# Fitting an antibody Fv to a gammaproteobacterial surface antigen domain

A surface built mostly from β-strands, with charged side chains lying among aliphatic and aromatic ones, sets a binder a mixed problem: it has to cover nonpolar patches without stranding charges away from water. Here that surface belonged to a surface antigen domain-containing protein from Gammaproteobacteria, and the binder was an antibody Fv. All structures and outcomes came from computed predictions and comparisons between them, not from measurement.

Target sequence: MMKKTGLFLIVLISMLMAAQSHGLGLGMLDFLPVKHFTDEDWRMAKASAGKALQQGKEGQVFTWLNEANNHKGAYKLLNILEVDGRACRDLYIRHITRNYKGSGSYRFCKMDSGEWKTTGRTPDE

Starting Fv: VH: EVQLVESGGGLVQPGGSLRLSCAASEITFRYHPKRWVRQAPGKGLEWVSDIFHRGSKRYADSVKGRFSISRDNSKNTMYLQMSDLRAEDTAVYYCARGLYMGPERMDVWGQGTTVTVSS VL: DIQMTQSPASLSASVGDRVTISCQASQDIYDFLNWYQHKPGRAPKLLIFDADDLKTGVPSRFSGSGSGTHFTLTISSLQPEDIATYYCLQGFQSPYTFGGGTKVEIK

Backbone model:
Amino acid sequence: MMKKTGLFLIVLISMLMAAQSHGLGLGMLDFLPVKHFTDEDWRMAKASAGKALQQGKEGQVFTWLNEANNHKGAYKLLNILEVDGRACRDLYIRHITRNYKGSGSYRFCKMDSGEWKTTGRTPDE
Amino acid sequence: EVQLVESGGGLVQPGGSLRLSCAASEITFRYHPKRWVRQAPGKGLEWVSDIFHRGSKRYADSVKGRFSISRDNSKNTMYLQMSDLRAEDTAVYYCARGLYMGPERMDVWGQGTTVTVSS
Amino acid sequence: DIQMTQSPASLSASVGDRVTISCQASQDIYDFLNWYQHKPGRAPKLLIFDADDLKTGVPSRFSGSGSGTHFTLTISSLQPEDIATYYCLQGFQSPYTFGGGTKVEIK
Repeated sequence: MMKKTGLFLIVLISMLMAAQSHGLGLGMLDFLPVKHFTDEDWRMAKASAGKALQQGKEGQVFTWLNEANNHKGAYKLLNILEVDGRACRDLYIRHITRNYKGSGSYRFCKMDSGEWKTTGRTPDE
Repeated sequence: EVQLVESGGGLVQPGGSLRLSCAASEITFRYHPKRWVRQAPGKGLEWVSDIFHRGSKRYADSVKGRFSISRDNSKNTMYLQMSDLRAEDTAVYYCARGLYMGPERMDVWGQGTTVTVSS
Repeated sequence: DIQMTQSPASLSASVGDRVTISCQASQDIYDFLNWYQHKPGRAPKLLIFDADDLKTGVPSRFSGSGSGTHFTLTISSLQPEDIATYYCLQGFQSPYTFGGGTKVEIK
């Protein structure tokens, strides 16, 4: 009983933290050099990634550059699809900071709230 | 294993038309971007055209208005309709597919079909 | 359009040599650069995608590097089966463009 109660609390806290992160789920992407992002980096990243998810066409690239620190990112819309009735997008993410770079492809699906949330890495097939 | 097979190449006079086909051996055909790339004799590779998952199409400036890409998902086949052919369209034509990751990441290629435009 | 300048146009090297091929973009393409190997009479083959990611099944002697406008393909120890023409391709914006190619031969 108590172990099940503790599990429910852990799941609820995790869901709340995910829902309250960056609105696009970018903060859950530990593999990218986001730990080195300034507040301005995050603002630019969210604007560009959000635009890519909401307005992007297949193959279109959205970019940002913070000239104060030369941090930059690129978001390529790879695919527009539906998964289990939800609108989904596959997005290539490339982030470059002074000493680090990271890239990966991720699937984002639109939640009932209207928020895009990553469901994990884009499947290879 | 995924395989792509081009067909429909041949000898054609300037101003003529030809339709190339690219048959795929995969049941997920419609979910992958497809593209045509050509190589003229003694030249490098040249991107020609793409068709994306949701059917959007792109063309190189050198063929825009003369070539038309299409697909038939029920036959797992992509086509390139070529019209108003010119000597500079002489090339080996390859079809290729992208794996979710955009048309430029071409992980599977066909063996090519030759188009010769000559009087 | 984004122009891709590839150098050298050709090279000759001995088996076991380290070979480096360069590709220069006319504008920042971030890391949207792929490398292809093309042997006469065969289909082109993807080697490297997104500047430095090795495609599964490609020998580890192949590597890529670069970001922005300058990129390289390196073969750490040239083998006889590596005789081919190598092409870079930018995938940043349409129309996608190949470099002019680098023909690699054995001395």

HC and LC mark the binder's heavy and light chains, each numbered sequentially rather than by an antibody scheme. In the starting model, CDR-H2 lay against target Glu58 and Ile80, CDR-H3 reached target Lys76, and the light chain covered a stretch including target Tyr92 and Arg94. Each step was compared with the working design, meaning the best one up to that point.

## Step 1: HC Pro103 to Gly

HC Pro103 to Gly was predicted to be tolerated. Neither residue held a steady target contact from this CDR-H3 position, and the extra backbone freedom of glycine brought no evident benefit. The working design kept proline.

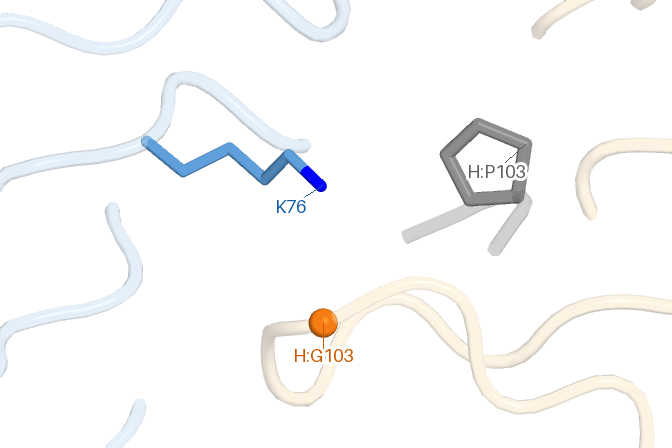
HC Pro103 to Gly near target Lys76, with the old binder laid onto the new pose, the old side chain gray, the new one orange and target residues blue. In every panel, a dashed line is a polar contact in that particular model; the text counts only contacts that most of the models share.

## Step 2: HC Met101 to Leu and LC Phe32 to Leu

With HC Met101 to Leu and LC Phe32 to Leu, the Fv was expected to be a weaker binder. The methionine, in CDR-H3, had rested on target Ser105, while the CDR-L1 phenylalanine had lain across target Val61, Ala74, Lys76 and Tyr92. The variant could not be placed reliably. Losing the broad ring was a plausible cause, but the substitutions were not tested separately, and both were dropped.

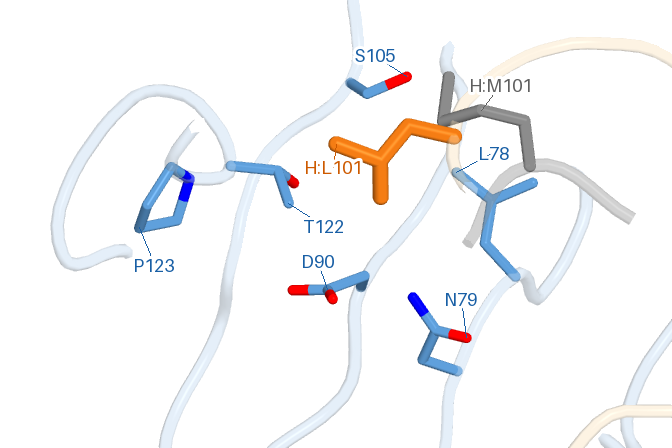
HC Met101 to Leu, with target Leu78, Asn79, Asp90, Ser105, Thr122 and Pro123.

## Step 3: HC Phe52 to Tyr

HC Phe52 to Tyr, in CDR-H2, ranked about level with the working design. Tyrosine still leaned on target Glu58 and also reached Gly59. Elsewhere, HC Pro103 met target Leu78, while LC Phe32 left target Val61. These shifts gave no net gain, so phenylalanine stayed.

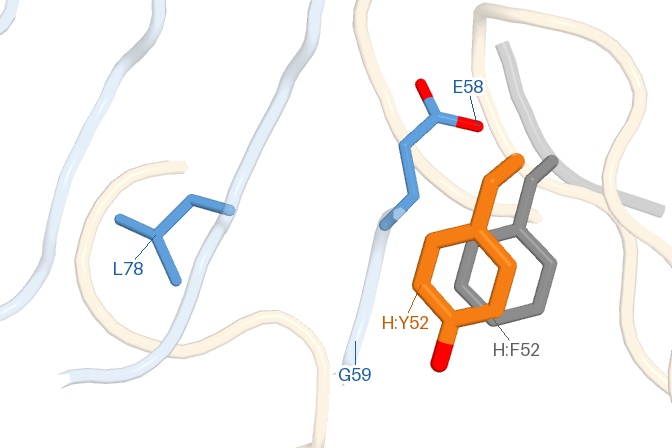
HC Phe52 to Tyr, with target Glu58, Gly59 and Leu78.

## Step 4: HC Phe52 to Ser and HC Arg54 to Ser

Pairing HC Phe52 to Ser with HC Arg54 to Ser was expected neither to help nor to hurt. HC Ser52 hydrogen-bonded to target Glu58 where the ring had packed. HC Ser54 only grazed target Glu58 and Asn79, giving up arginine's backbone hydrogen bond to Glu58 and its packing against Glu58 and Ile80. The new polar contact may have offset those losses. The pair was not adopted.

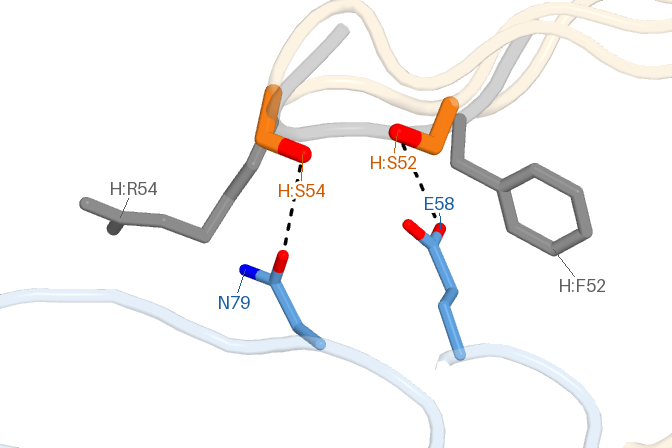
HC Phe52 to Ser and HC Arg54 to Ser near target Glu58 and Asn79, with the old binder laid onto the new pose.

## Step 5: HC Gly102 to Leu

HC Gly102 to Leu was predicted to stabilize the complex. Glycine had only brushed target Leu78, whereas leucine extended from CDR-H3 to sit against target Lys76, Leu78 and Tyr92, probably covering nonpolar surface that had been left open. New hydrogen bonds joined HC Arg54 to the backbone of target Ile80, HC Ser56 to target Glu58, and HC Arg105 to target Tyr92, although HC Tyr100 lost its packing against target Asn79 and Thr122. Leucine entered the working design.

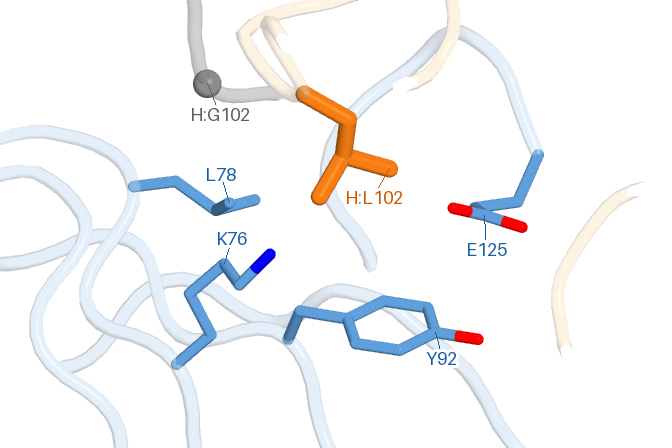
HC Gly102 to Leu, with target Lys76, Leu78, Tyr92 and Glu125.

## Step 6: LC Phe32 to Asn and LC Asp53 to Glu

Together, LC Phe32 to Asn and LC Asp53 to Glu were predicted to be severely damaging. The ring had spanned target Val61, Ala74, Lys76 and Tyr92, and the CDR-L2 aspartate had formed a salt bridge with target Arg94. No dependable binding arrangement emerged afterward. As in step 2, suspicion fell on removal of the ring, though the accompanying substitution could have contributed. Neither was kept.

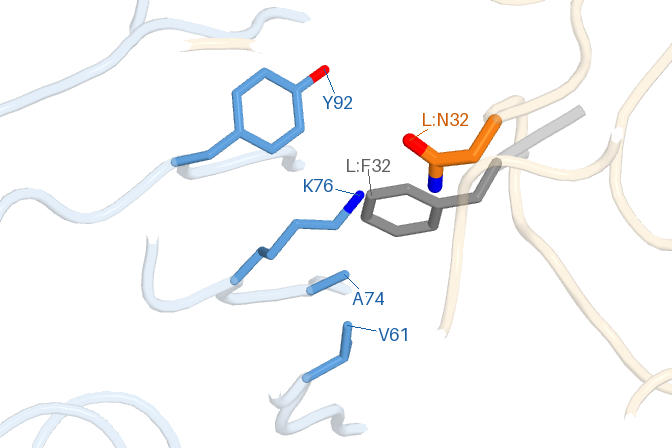
LC Phe32 to Asn, with target Val61, Ala74, Lys76 and Tyr92.

## Step 7: HC Leu99 to His

The variant carrying HC Leu99 to His ranked lower. Leucine had made no lasting target contact, and histidine just skimmed target Asp124 and Glu125. Meanwhile, HC Arg54 lost its hydrogen bonds with target Glu58 and Ile80, suggesting that this CDR-H3 position indirectly influenced how CDR-H2 sat. Leucine was retained.

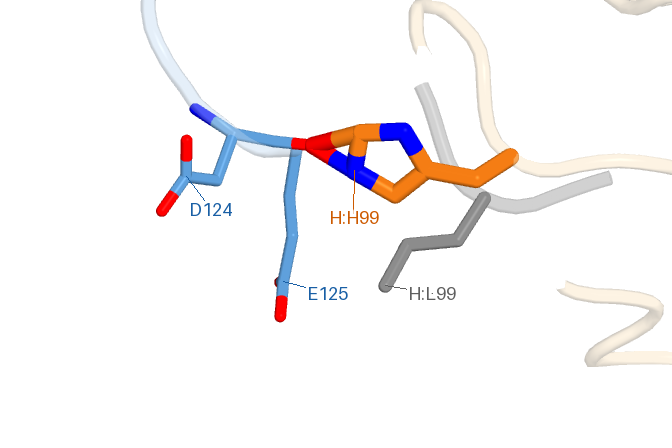
HC Leu99 to His, with target Asp124 and Glu125.

## Step 8: LC Asp31 to Ser and LC Asp53 to Thr

LC Asp31 to Ser with LC Asp53 to Thr was expected to give a much stronger binder. Both aspartates had formed salt bridges with target Arg94. Afterward, LC Ser31 made a backbone hydrogen bond to that arginine, and LC Thr53 had no steady partner. LC Asp28 gained a salt bridge with target Lys72, and LC Tyr30 settled onto target Gly73 and Ala74, while LC Phe32 lost target Val61.

Carboxylates are costly to strip of water, so these salt bridges may have been worth less than a closer fit of CDR-L1. Neither substitution could be credited alone, and both were carried forward.

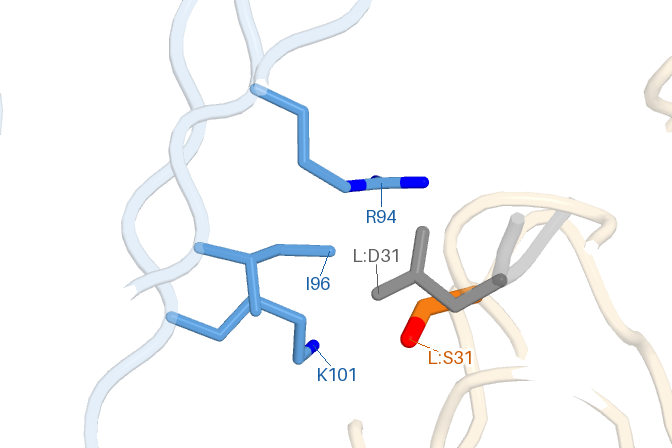
LC Asp31 to Ser, with target Arg94, Ile96 and Lys101.

## Step 9: LC Ser31 to Phe

LC Ser31 to Phe was predicted to destabilize the complex greatly. The ring lay against target Ala74, Arg94 and Ile96 in place of serine's backbone hydrogen bond. Despite some gains nearby, LC Asp28 and LC Tyr30 both let go of target Lys72, and HC Arg58 lost its bond to the backbone of target Glu58. The added bulk probably displaced CDR-L1, and the working design kept serine.

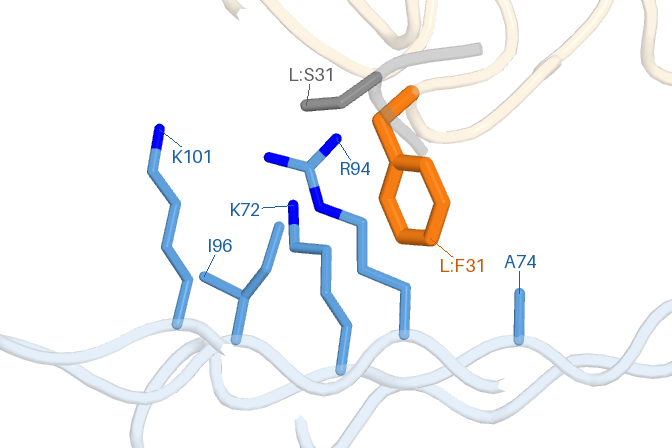
LC Ser31 to Phe, with target Lys72, Ala74, Arg94, Ile96 and Lys101.

## Step 10: LC Asp52 to Glu and LC Gly91 to Tyr

Combining LC Asp52 to Glu and LC Gly91 to Tyr was expected to hurt considerably. Their direct contacts did not explain this: LC Glu52 preserved the salt bridge with target Lys101, and LC Tyr91, in CDR-L3, preserved the backbone hydrogen bond to target Lys76. CDR-H3 contacts rearranged, while hydrogen bonds from LC Tyr30 to target Arg94 and HC Arg58 to target Glu58 disappeared. Crowding where glycine had been was one possibility. Both substitutions were discarded.

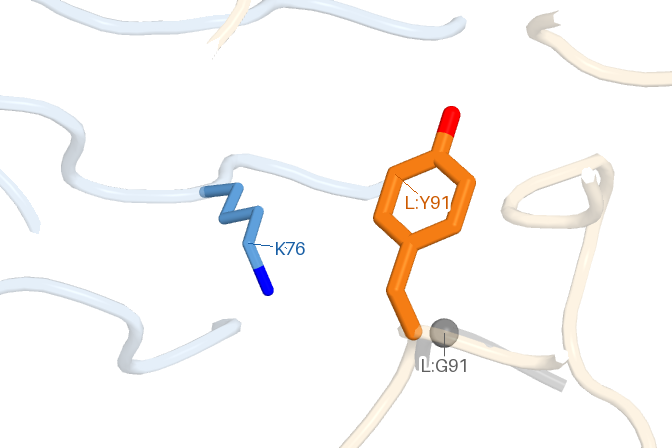
LC Gly91 to Tyr, with target Lys76.

## Step 11: HC Met101 to Asp and HC Leu102 to Lys

HC Met101 to Asp plus HC Leu102 to Lys was predicted to be advantageous. Methionine had by then been resting on target Leu78 and Asn79, whereas aspartate made only glancing contacts. Lysine kept leucine's packing against target Tyr92, presumably through its hydrocarbon stem, but not against Leu78.

Since local packing decreased, the benefit may have arisen elsewhere. HC Tyr31 reached target Glu125, HC Arg54 met target Asn79, and HC Ser56 added a backbone hydrogen bond to target Glu58, although LC Asp50 lost its bond to target Tyr92. The pair joined the working design with their separate effects unresolved.

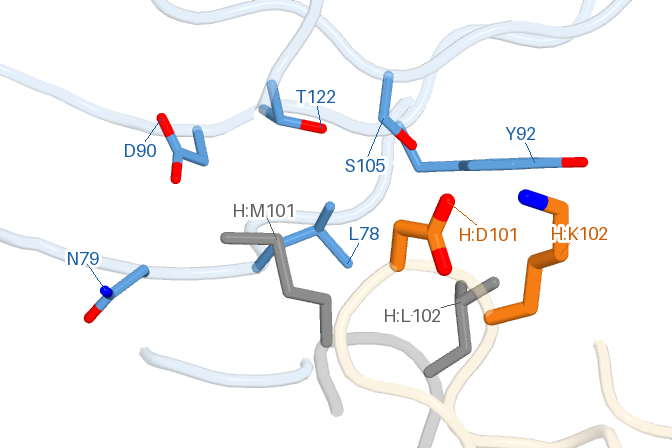
HC Met101 to Asp and HC Leu102 to Lys, with target Leu78, Asn79, Asp90, Tyr92, Ser105 and Thr122.

## Step 12: HC Arg54 to Tyr

HC Arg54 to Tyr was expected to weaken binding. Tyrosine retained the backbone hydrogen bond to target Glu58 and still touched Ile80, but it lacked arginine's packing against Glu58 and Asn79 and its bond to the Ile80 backbone. A rigid ring seemed less suited to this spot than a flexible hydrogen-bond donor, even though HC Asp101 gained a backbone bond to target Ser105. Arginine remained.

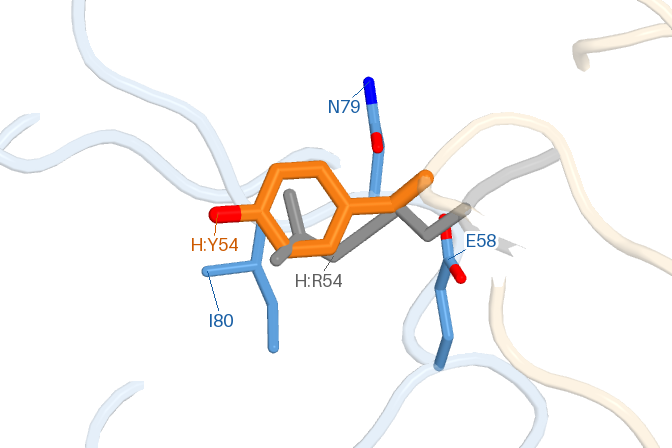
HC Arg54 to Tyr, with target Glu58, Asn79 and Ile80.

## Step 13: LC Asp28 to Asn and LC Gly91 to Glu

After LC Asp28 to Asn and LC Gly91 to Glu, the design ranked far lower. Neutral asparagine lost the salt bridge with target Lys72, while LC Glu91 kept the backbone hydrogen bond to target Lys76. The Fv shifted, and HC His53 and HC Ser56 lost their backbone bonds to target Glu58. The missing charge pair, the new side chain in CDR-L3, or both could have been responsible. Neither substitution was retained.

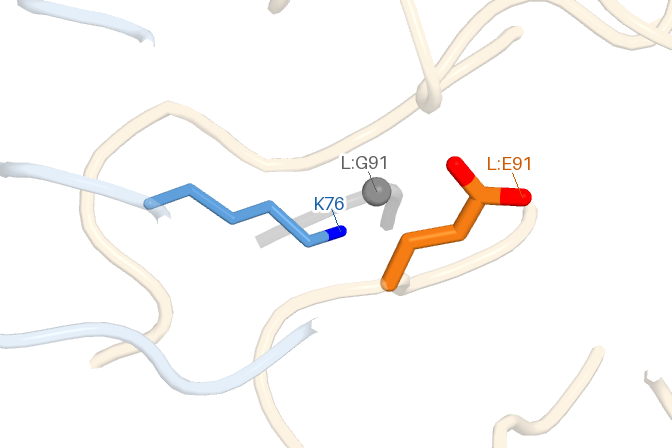
LC Gly91 to Glu, with target Lys76.

## Step 14: HC Leu99 to Phe and HC Pro103 to Thr

HC Leu99 to Phe with HC Pro103 to Thr was predicted to be highly damaging. Leucine had grazed target Glu125 and proline had come to rest on target Leu78, but neither replacement held a steady contact. The binder moved, and HC His53 and HC Arg54 lost their backbone bonds to target Glu58. An altered CDR-H3 shape may have unsettled CDR-H2, echoing step 7, though the substitutions were not separated. The working design was unchanged.

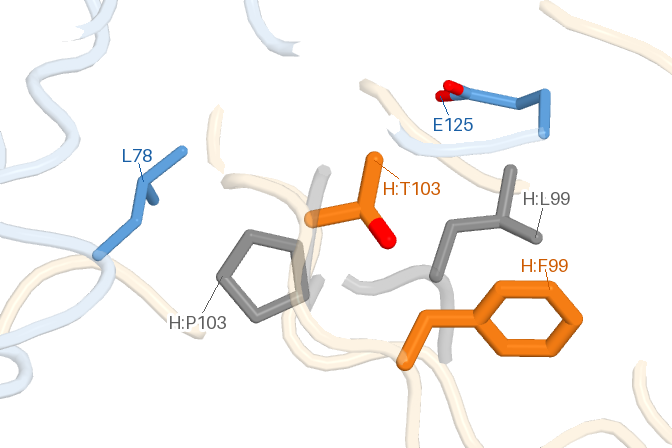
HC Leu99 to Phe and HC Pro103 to Thr, with target Leu78 and Glu125.

## The final design

The overall best design came from step 11 and differed from the start by HC Met101 to Asp, HC Gly102 to Lys, LC Asp31 to Ser and LC Asp53 to Thr. It ranked far higher than the starting Fv, and its interface was predicted with confidence.

Final Fv: VH: EVQLVESGGGLVQPGGSLRLSCAASEITFRYHPKRWVRQAPGKGLEWVSDIFHRGSKRYADSVKGRFSISRDNSKNTMYLQMSDLRAEDTAVYYCARGLYDKPERMDVWGQGTTVTVSS VL: DIQMTQSPASLSASVGDRVTISCQASQDIYSFLNWYQHKPGRAPKLLIFDADTLKTGVPSRFSGSGSGTHFTLTISSLQPEDIATYYCLQGFQSPYTFGGGTKVEIK

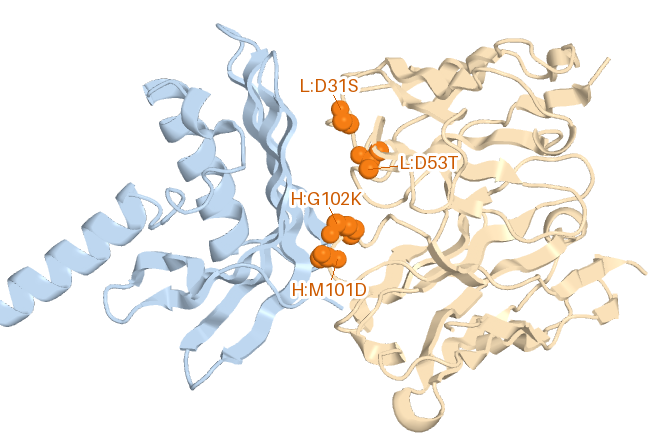
The final complex, with the target pale blue, the binder pale orange and side chains that differ from the start as orange spheres.

## What the predictions favored

On the light chain, the predictions favored aromatic LC Tyr30, Phe32 and Phe92 lying on the target's strands, with acidic LC Asp28, Asp50 and Asp52 meeting target Lys72, Arg94 and Lys101, respectively. Small neutral residues at LC 31 and 53 were jointly preferred to further acids around target Arg94. Glycine sufficed at LC 91, which engaged target Lys76 through its backbone, alongside a salt bridge from HC Glu104.

On the heavy chain, they favored CDR-H2 hydrogen bonds around target Glu58 and a side chain at HC 102 long enough to reach target Tyr92, either leucine or lysine paired with HC Asp101. HC 52 was permissive, and HC 54 accepted serine alongside HC Ser52.

The predictions argued against phenylalanine at LC 31, tyrosine at HC 54 and histidine at HC 99. Less certainly, because the evidence came from paired substitutions, they also disfavored removing the LC Phe32 ring, neutralizing LC Asp28, and enlarging LC Gly91 or HC Leu99.